Researcher: The target is ribosome-binding factor A from Spirochaetota.

Target sequence: MNEIRLKRVESLIRDKVSSLIMMGEVKDPRVDSTITLTRVKAAGDLASARVWVSSFGGEEATQRAVKGLNNAAGFIQSRLGKEIHMRNTPKLYFSADNSIREGLMVNQLIDEVVSSTSHEDDGVN

Starting minibinder: GIEREMRRLQALSDEGIALARRGPHSPEFRRAARRRFRPALRRGLRRLRRELRRRREAGEPVAELVLFLAFMLQQAQFLAFLER

A model of the two together, with the target as the first chain:
Amino acid sequence: MNEIRLKRVESLIRDKVSSLIMMGEVKDPRVDSTITLTRVKAAGDLASARVWVSSFGGEEATQRAVKGLNNAAGFIQSRLGKEIHMRNTPKLYFSADNSIREGLMVNQLIDEVVSSTSHEDDGVN
Amino acid sequence: GIEREMRRLQALSDEGIALARRGPHSPEFRRAARRRFRPALRRGLRRLRRELRRRREAGEPVAELVLFLAFMLQQAQFLAFLER
Repeated sequence: MNEIRLKRVESLIRDKVSSLIMMGEVKDPRVDSTITLTRVKAAGDLASARVWVSSFGGEEATQRAVKGLNNAAGFIQSRLGKEIHMRNTPKLYFSADNSIREGLMVNQLIDEVVSSTSHEDDGVN
Repeated sequence: GIEREMRRLQALSDEGIALARRGPHSPEFRRAARRRFRPALRRGLRRLRRELRRRREAGEPVAELVLFLAFMLQQAQFLAFLER
């Protein structure tokens, strides 16, 4: 699969998993509304995808969310398969994203956040 | 200051999501999203983005603010998607 299509699949996974969480469809009590999906990396054959998670609630909230999301991974995979017409729906693995708290990937995430908010200021008022 | 603004934006976002869960296609949700949630989130995100730049230029810690901004952007994009 070429890199452009792979990036689109990763974006779709991020969007759909975020939607399930925000709409309360992931029933595990360890998964709450403070969670951000910071990165998705899918294998080129789409057999698996890793989803990095952070929480503004802190490190303990992040680790708790990772456990809940991995517990619900089969449910999430099934829902993803129904929403996206793909021959293979990737198996999902959730990991804590500690890079922001450790200062390692701060610039990259900041650039993503700044770029996205610029799109919202497109209108004239 | 900034901590109060972050709490206010989180509460606003939580209210928007709660209303969306009751009926994301309802006229009530769409009106509230267009008239209240989106404008307030946009203003708050601009203010927090300015504070982020200030802290970076001052060499101050930014990690918690960056995490909060990423979360709020995810919420704002989701609410905007639902109102269409």

Modeller: All structures and binding effects here are predictions from computer-generated interfaces, not measurements.

Researcher: In binder helix 3, L73 rests against target S116, and F78 against target S19, M22 and M23. How does the L73V, F78A mutant fare against the starting design?

Modeller: It is predicted to fare about equally, so the start remains the parent sequence. The binder shifts, putting V73 on target L109 and I110, and A78 on target S18 and M22. Repacking may offset the smaller side chains.

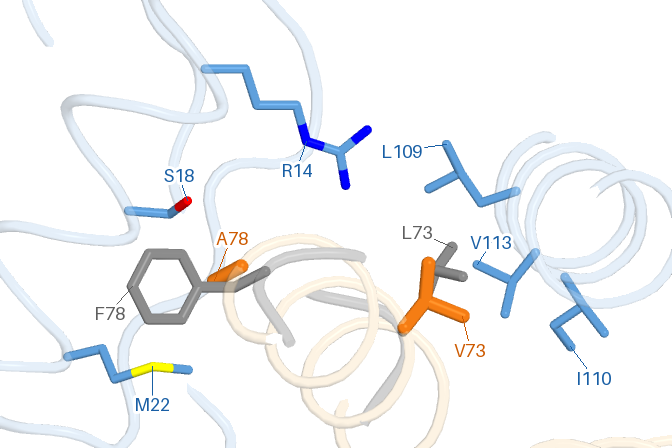
L73V and F78A near target S18, M22, L109 and I110, with the old binder overlaid on the new pose, old side chains gray, new ones orange and target residues blue. These views use one predicted model apiece and draw its polar contacts as dashes; the discussion ignores those that don't recur across predictions.

Researcher: Binder Q74 touches target M22 and T36 and hydrogen-bonds to the strand backbone at I35 and L37. Is Q74W an improvement or a regression?

Modeller: A large predicted regression, with no reliable placement of the binder. Tryptophan probably cannot fit there or reproduce the amide's hydrogen bonds.

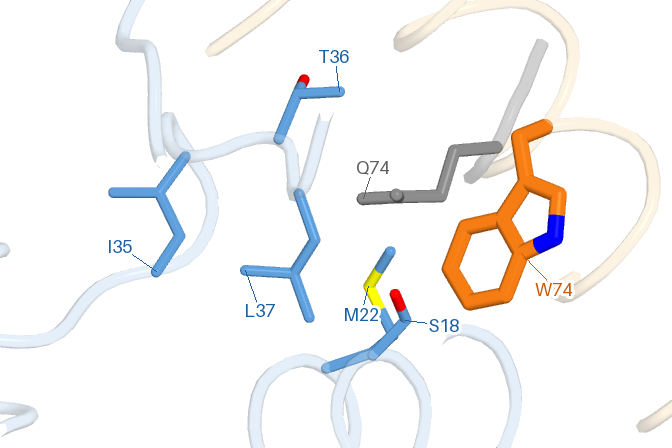
Q74W beside target M22, I35, T36 and L37.

Researcher: Binder L67 lies against target I100. I need something at least as good as the parent sequence. Does L67Q clear that bar?

Modeller: It matches it in the predictions, but is not kept. Glutamine still reaches target I100 and adds a hydrogen bond to S54, perhaps compensating for being less hydrophobic.

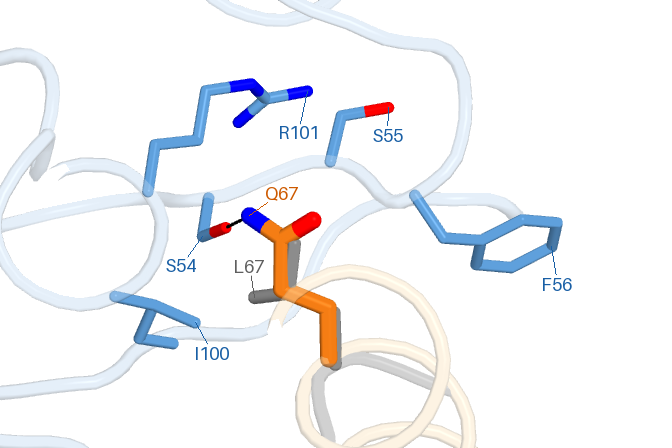
L67Q with target S54, F56 and I100.

Researcher: R21, in binder helix 1, hydrogen-bonds to the backbone of target M22 and leans on M23. Weaker or stronger with R21M?

Modeller: Predicted weaker, and the binding pose is uncertain. Methionine's side chain cannot donate that hydrogen bond, which may explain the loss.

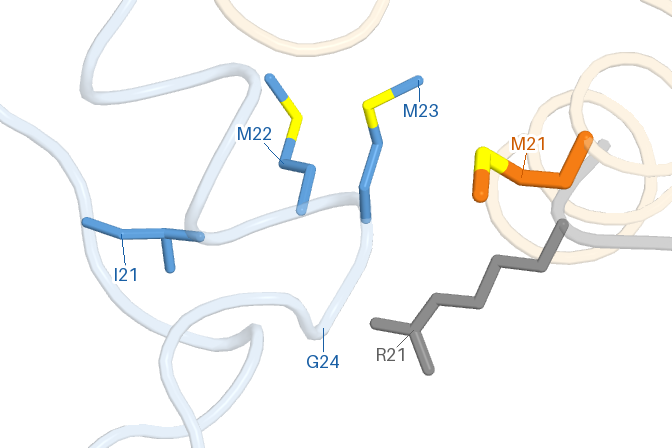
R21M near target M22, M23 and G24.

Researcher: F81, in binder helix 3, has no consistent target contact. How does F81R fare?

Modeller: It is predicted to fare better and becomes the parent sequence. Arginine lies against target D15, forms a salt bridge with it and hydrogen-bonds to S19. A long cationic side chain seems to suit this acidic, polar patch.

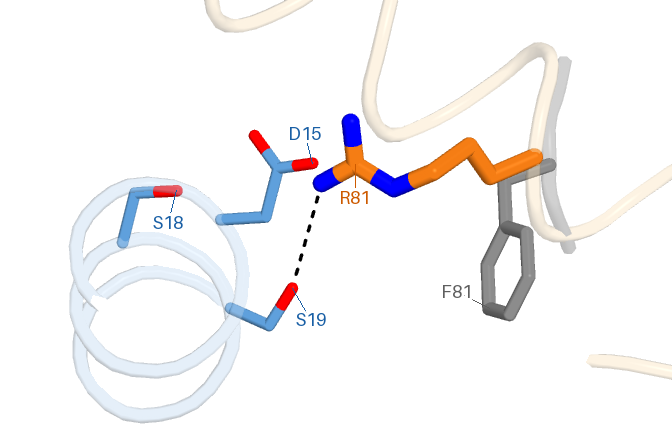
F81R with target D15, S18 and S19.

Researcher: Binder R21 still holds target M22's backbone and touches M23. Is R21S an improvement or a regression?

Modeller: A predicted regression. Serine only grazes target M23 and is probably too short to reach the backbone.

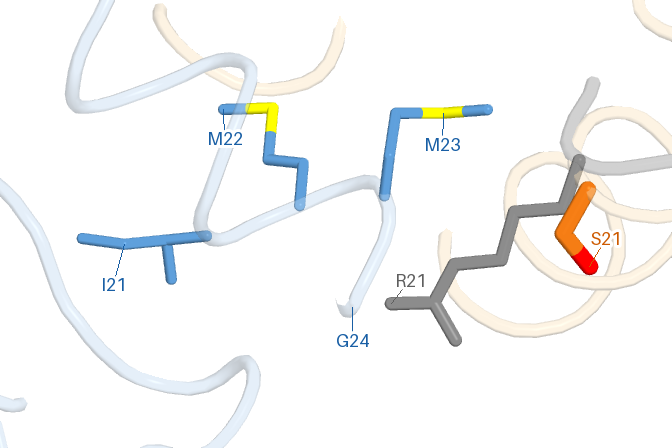
R21S beside target M22 and M23.

Researcher: Binder D14, in helix 1, has no stable target partner, while F71, in helix 3, covers target S33, T34 and F56. Does D14Y with F71P at least match the parent sequence?

Modeller: No, its predicted binding falls far short. Y14 brushes target T34, P71 meets target T36 and F56, and binder R81 loses its bond to target S19. Proline probably distorts helix 3, though the two changes are not separated.

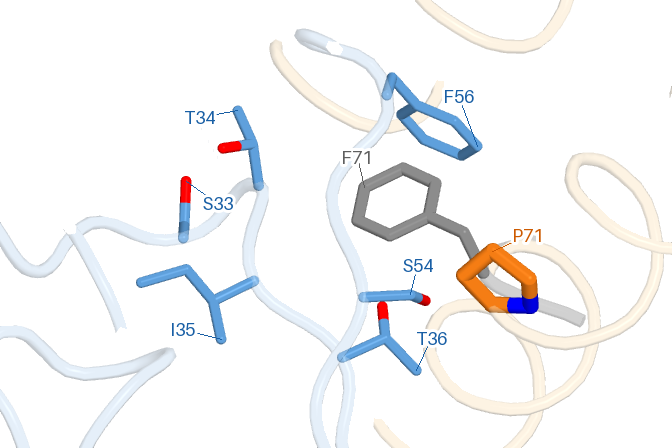
F71P among target T34, T36 and F56.

Researcher: Weaker or stronger with F71M alone, replacing that same ring on target S33, T34 and F56?

Modeller: Much stronger in the predictions, so it is carried forward. Methionine keeps target T34 and F56, while binder E64 gains target F56 and binder Q75 bonds to target S33's backbone. A flexible, helix-friendly side chain may let its neighbours settle against these loops.

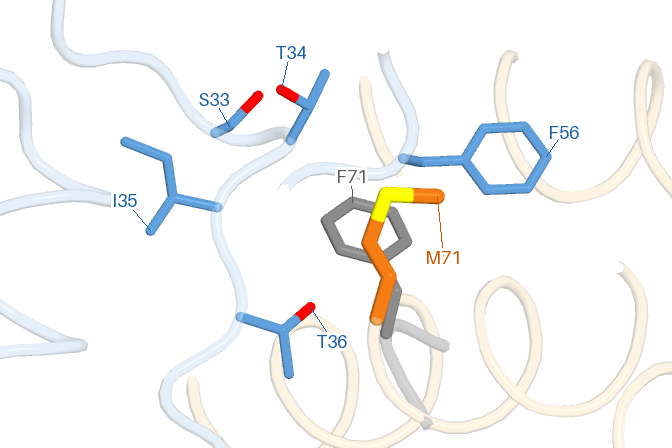
F71M with target S33, T34 and F56.

Researcher: Next door, binder A70 only skims target T36 and L109. How does A70Y fare?

Modeller: It is expected to fare worse. Tyrosine hydrogen-bonds to target R14 and E112 and touches T36, T38 and V113, but binder R49, L52 and R81 lose contacts. Its bulk may disturb the surrounding fit.

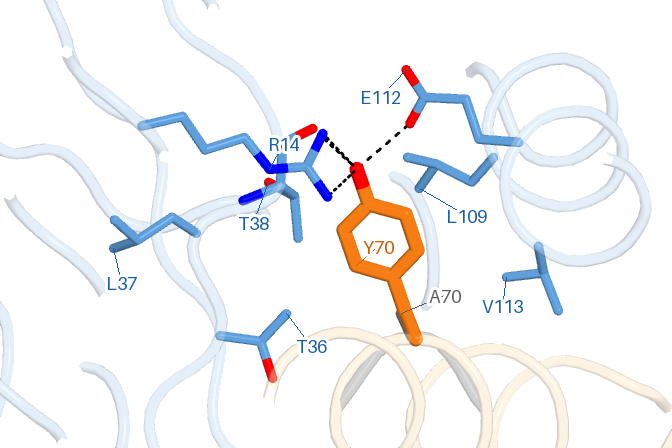
A70Y among target R14, T36, T38, E112 and V113.

Researcher: R49, in binder helix 2, touches target V113 and V114, bonds to V113's backbone and forms a salt bridge with D122. Is R49A an improvement or a regression?

Modeller: A predicted improvement, and the new parent sequence. Alanine keeps target V113, and the binder moves, bringing its R42 and R46 onto target T117 and its L52 onto target V106. The short side chain may allow a seating worth more than the lost bonds.

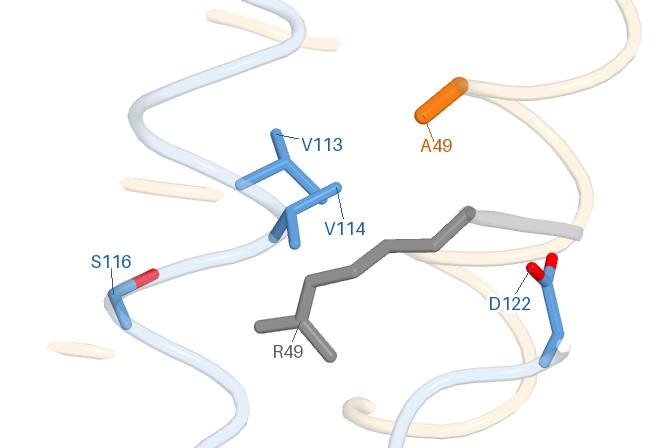
R49A near target V113, V114 and D122.

Researcher: In this parent sequence, binder R21 retains its contacts with target M22 and M23. Does R21M clear the bar here?

Modeller: No, it is predicted to fall far short. Methionine touches target M23 but lacks the bond to M22's backbone, again suggesting that this bond matters.

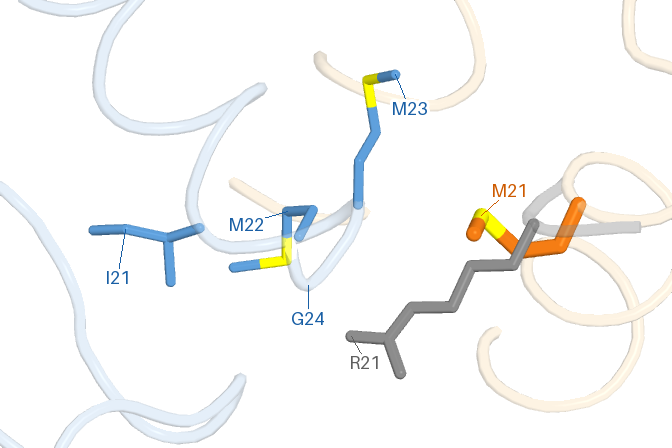
R21M alongside target I21, M22 and M23.

Researcher: L45, in binder helix 2, sits against target T117. Weaker or stronger with L45K?

Modeller: Weaker, as modelled. Lysine makes no lasting target contact, probably because its charged tip prefers water to the spot leucine covers.

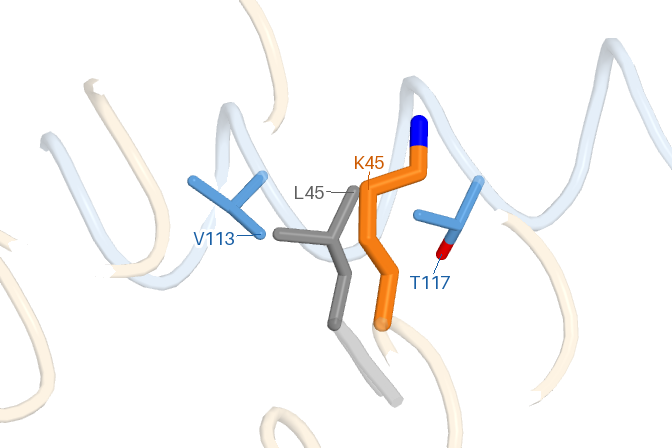
L45K near target V113 and T117.

Researcher: Binder E64 touches target F56, and binder L73 touches target E112 and V113. How does the E64Q, L73V mutant fare?

Modeller: About equally in the predictions, so the parent sequence stays. Q64 keeps target F56, while V73 keeps only target E112. Neither the charge at 64 nor leucine's extra length appears essential.

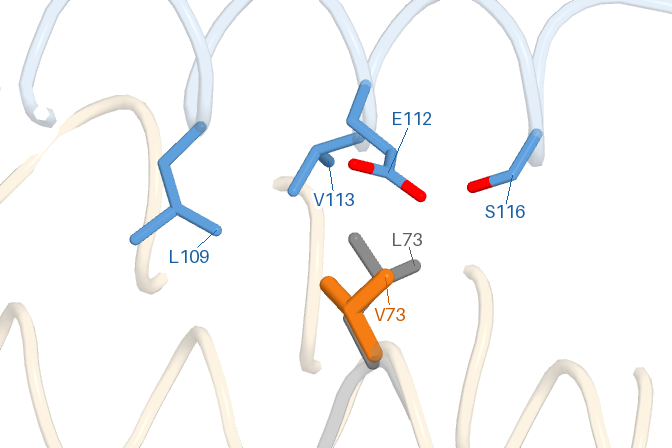
L73V beside target E112 and V113.

Researcher: A33, in binder helix 2, has no regular contact with the target. Is A33Y an improvement or a regression?

Modeller: Neither; predicted binding is on par, and the change is left out. Tyrosine finds no steady partner either, probably because it lies outside the interface.

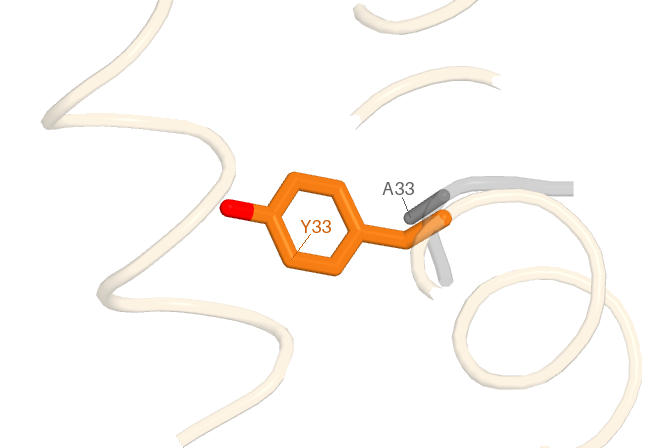
A33Y, with no target residue close enough to draw.

Researcher: Binder R42, in helix 2, bonds to target T117's backbone and forms a salt bridge with E120. Binder V66, in helix 3, touches target I100. Is R42N with V66A at least as good as the parent sequence?

Modeller: Yes, it is predicted to surpass it, and both changes are kept. N42 rests on target T117, and A66 lightly brushes target I100 and L109. Binder A63 gains target R101, and binder Q77 bonds to target S116. Smaller side chains may ease the fit, but neither change can be credited alone.

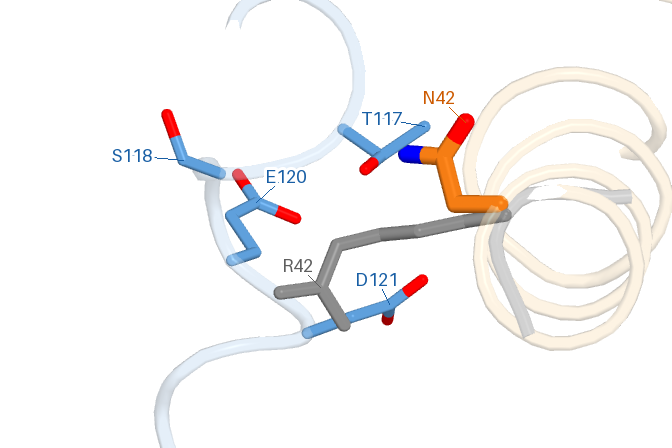
R42N near target T117 and E120.

Researcher: Binder R56, in helix 2, hydrogen-bonds to target N107. Binder M71 touches target T34 and F56, with a backbone hydrogen bond to T36. Weaker or stronger with R56H and M71A?

Modeller: Predicted weaker. H56 touches target V106 instead. A71 keeps target T36 and F56 but loses T34, and binder E64 leaves target F56. The lost hydrogen bond, the thinner packing or both could be responsible.

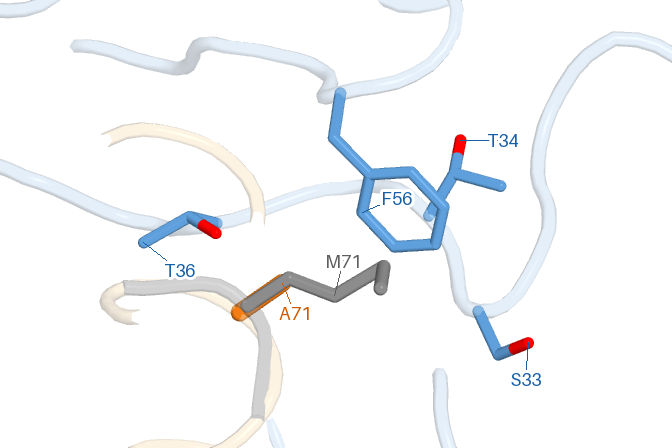
M71A with target T34, T36 and F56.

Researcher: Binder L73 still lies against target E112 and V113. How does L73N fare?

Modeller: It is predicted to fare about equally and is not adopted. Asparagine keeps target V113 and hydrogen-bonds to S116, apparently a fair trade for the lost packing.

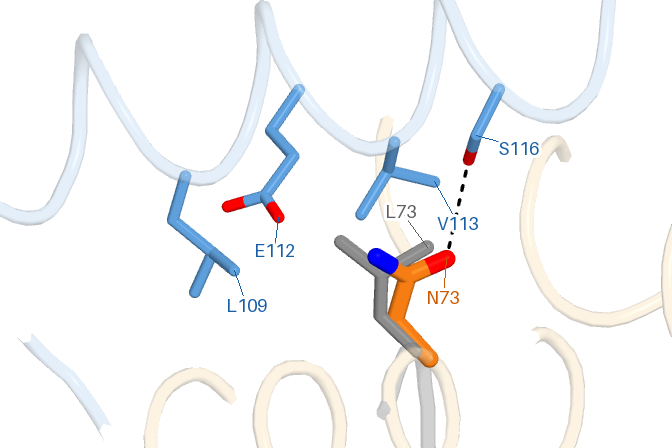
L73N beside target E112, V113 and S116.

Researcher: Which design is best overall?

Modeller: The one carrying R42N, R49A, V66A, F71M and F81R. Its interface is confidently modelled, and its predicted binding is far better than the start's.

Its sequence: GIEREMRRLQALSDEGIALARRGPHSPEFRRAARRRFRPALNRGLRRLARELRRRREAGEPVAELALFLAMMLQQAQFLARLER

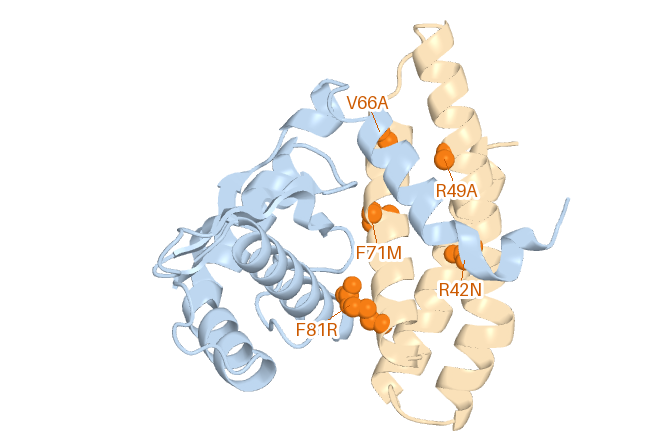
The final complex, with the target pale blue, the binder pale orange and side chains that differ from the start as orange spheres.

Researcher: What does this target want from a binder?

Modeller: The predictions favor an interface carried by binder helix 3: glutamine at 74 for the backbone of target I35 and L37, flexible methionine at 71 for target T34 and F56, and arginine at 81 for target D15. Helix 1 adds arginine at 21 for target M22's backbone.

Along the target's C-terminal helix, they favor leucine at binder 45, alanine at 49 and 70, and the smaller pair N42 and A66. Binder 67 and 73 tolerate polar amides.

They disfavor bulky rings at 70 or 74, lysine at 45, methionine or serine at 21, and probably proline at 71. Extra contacts at one position seem to help only when the rest of the binder stays well seated.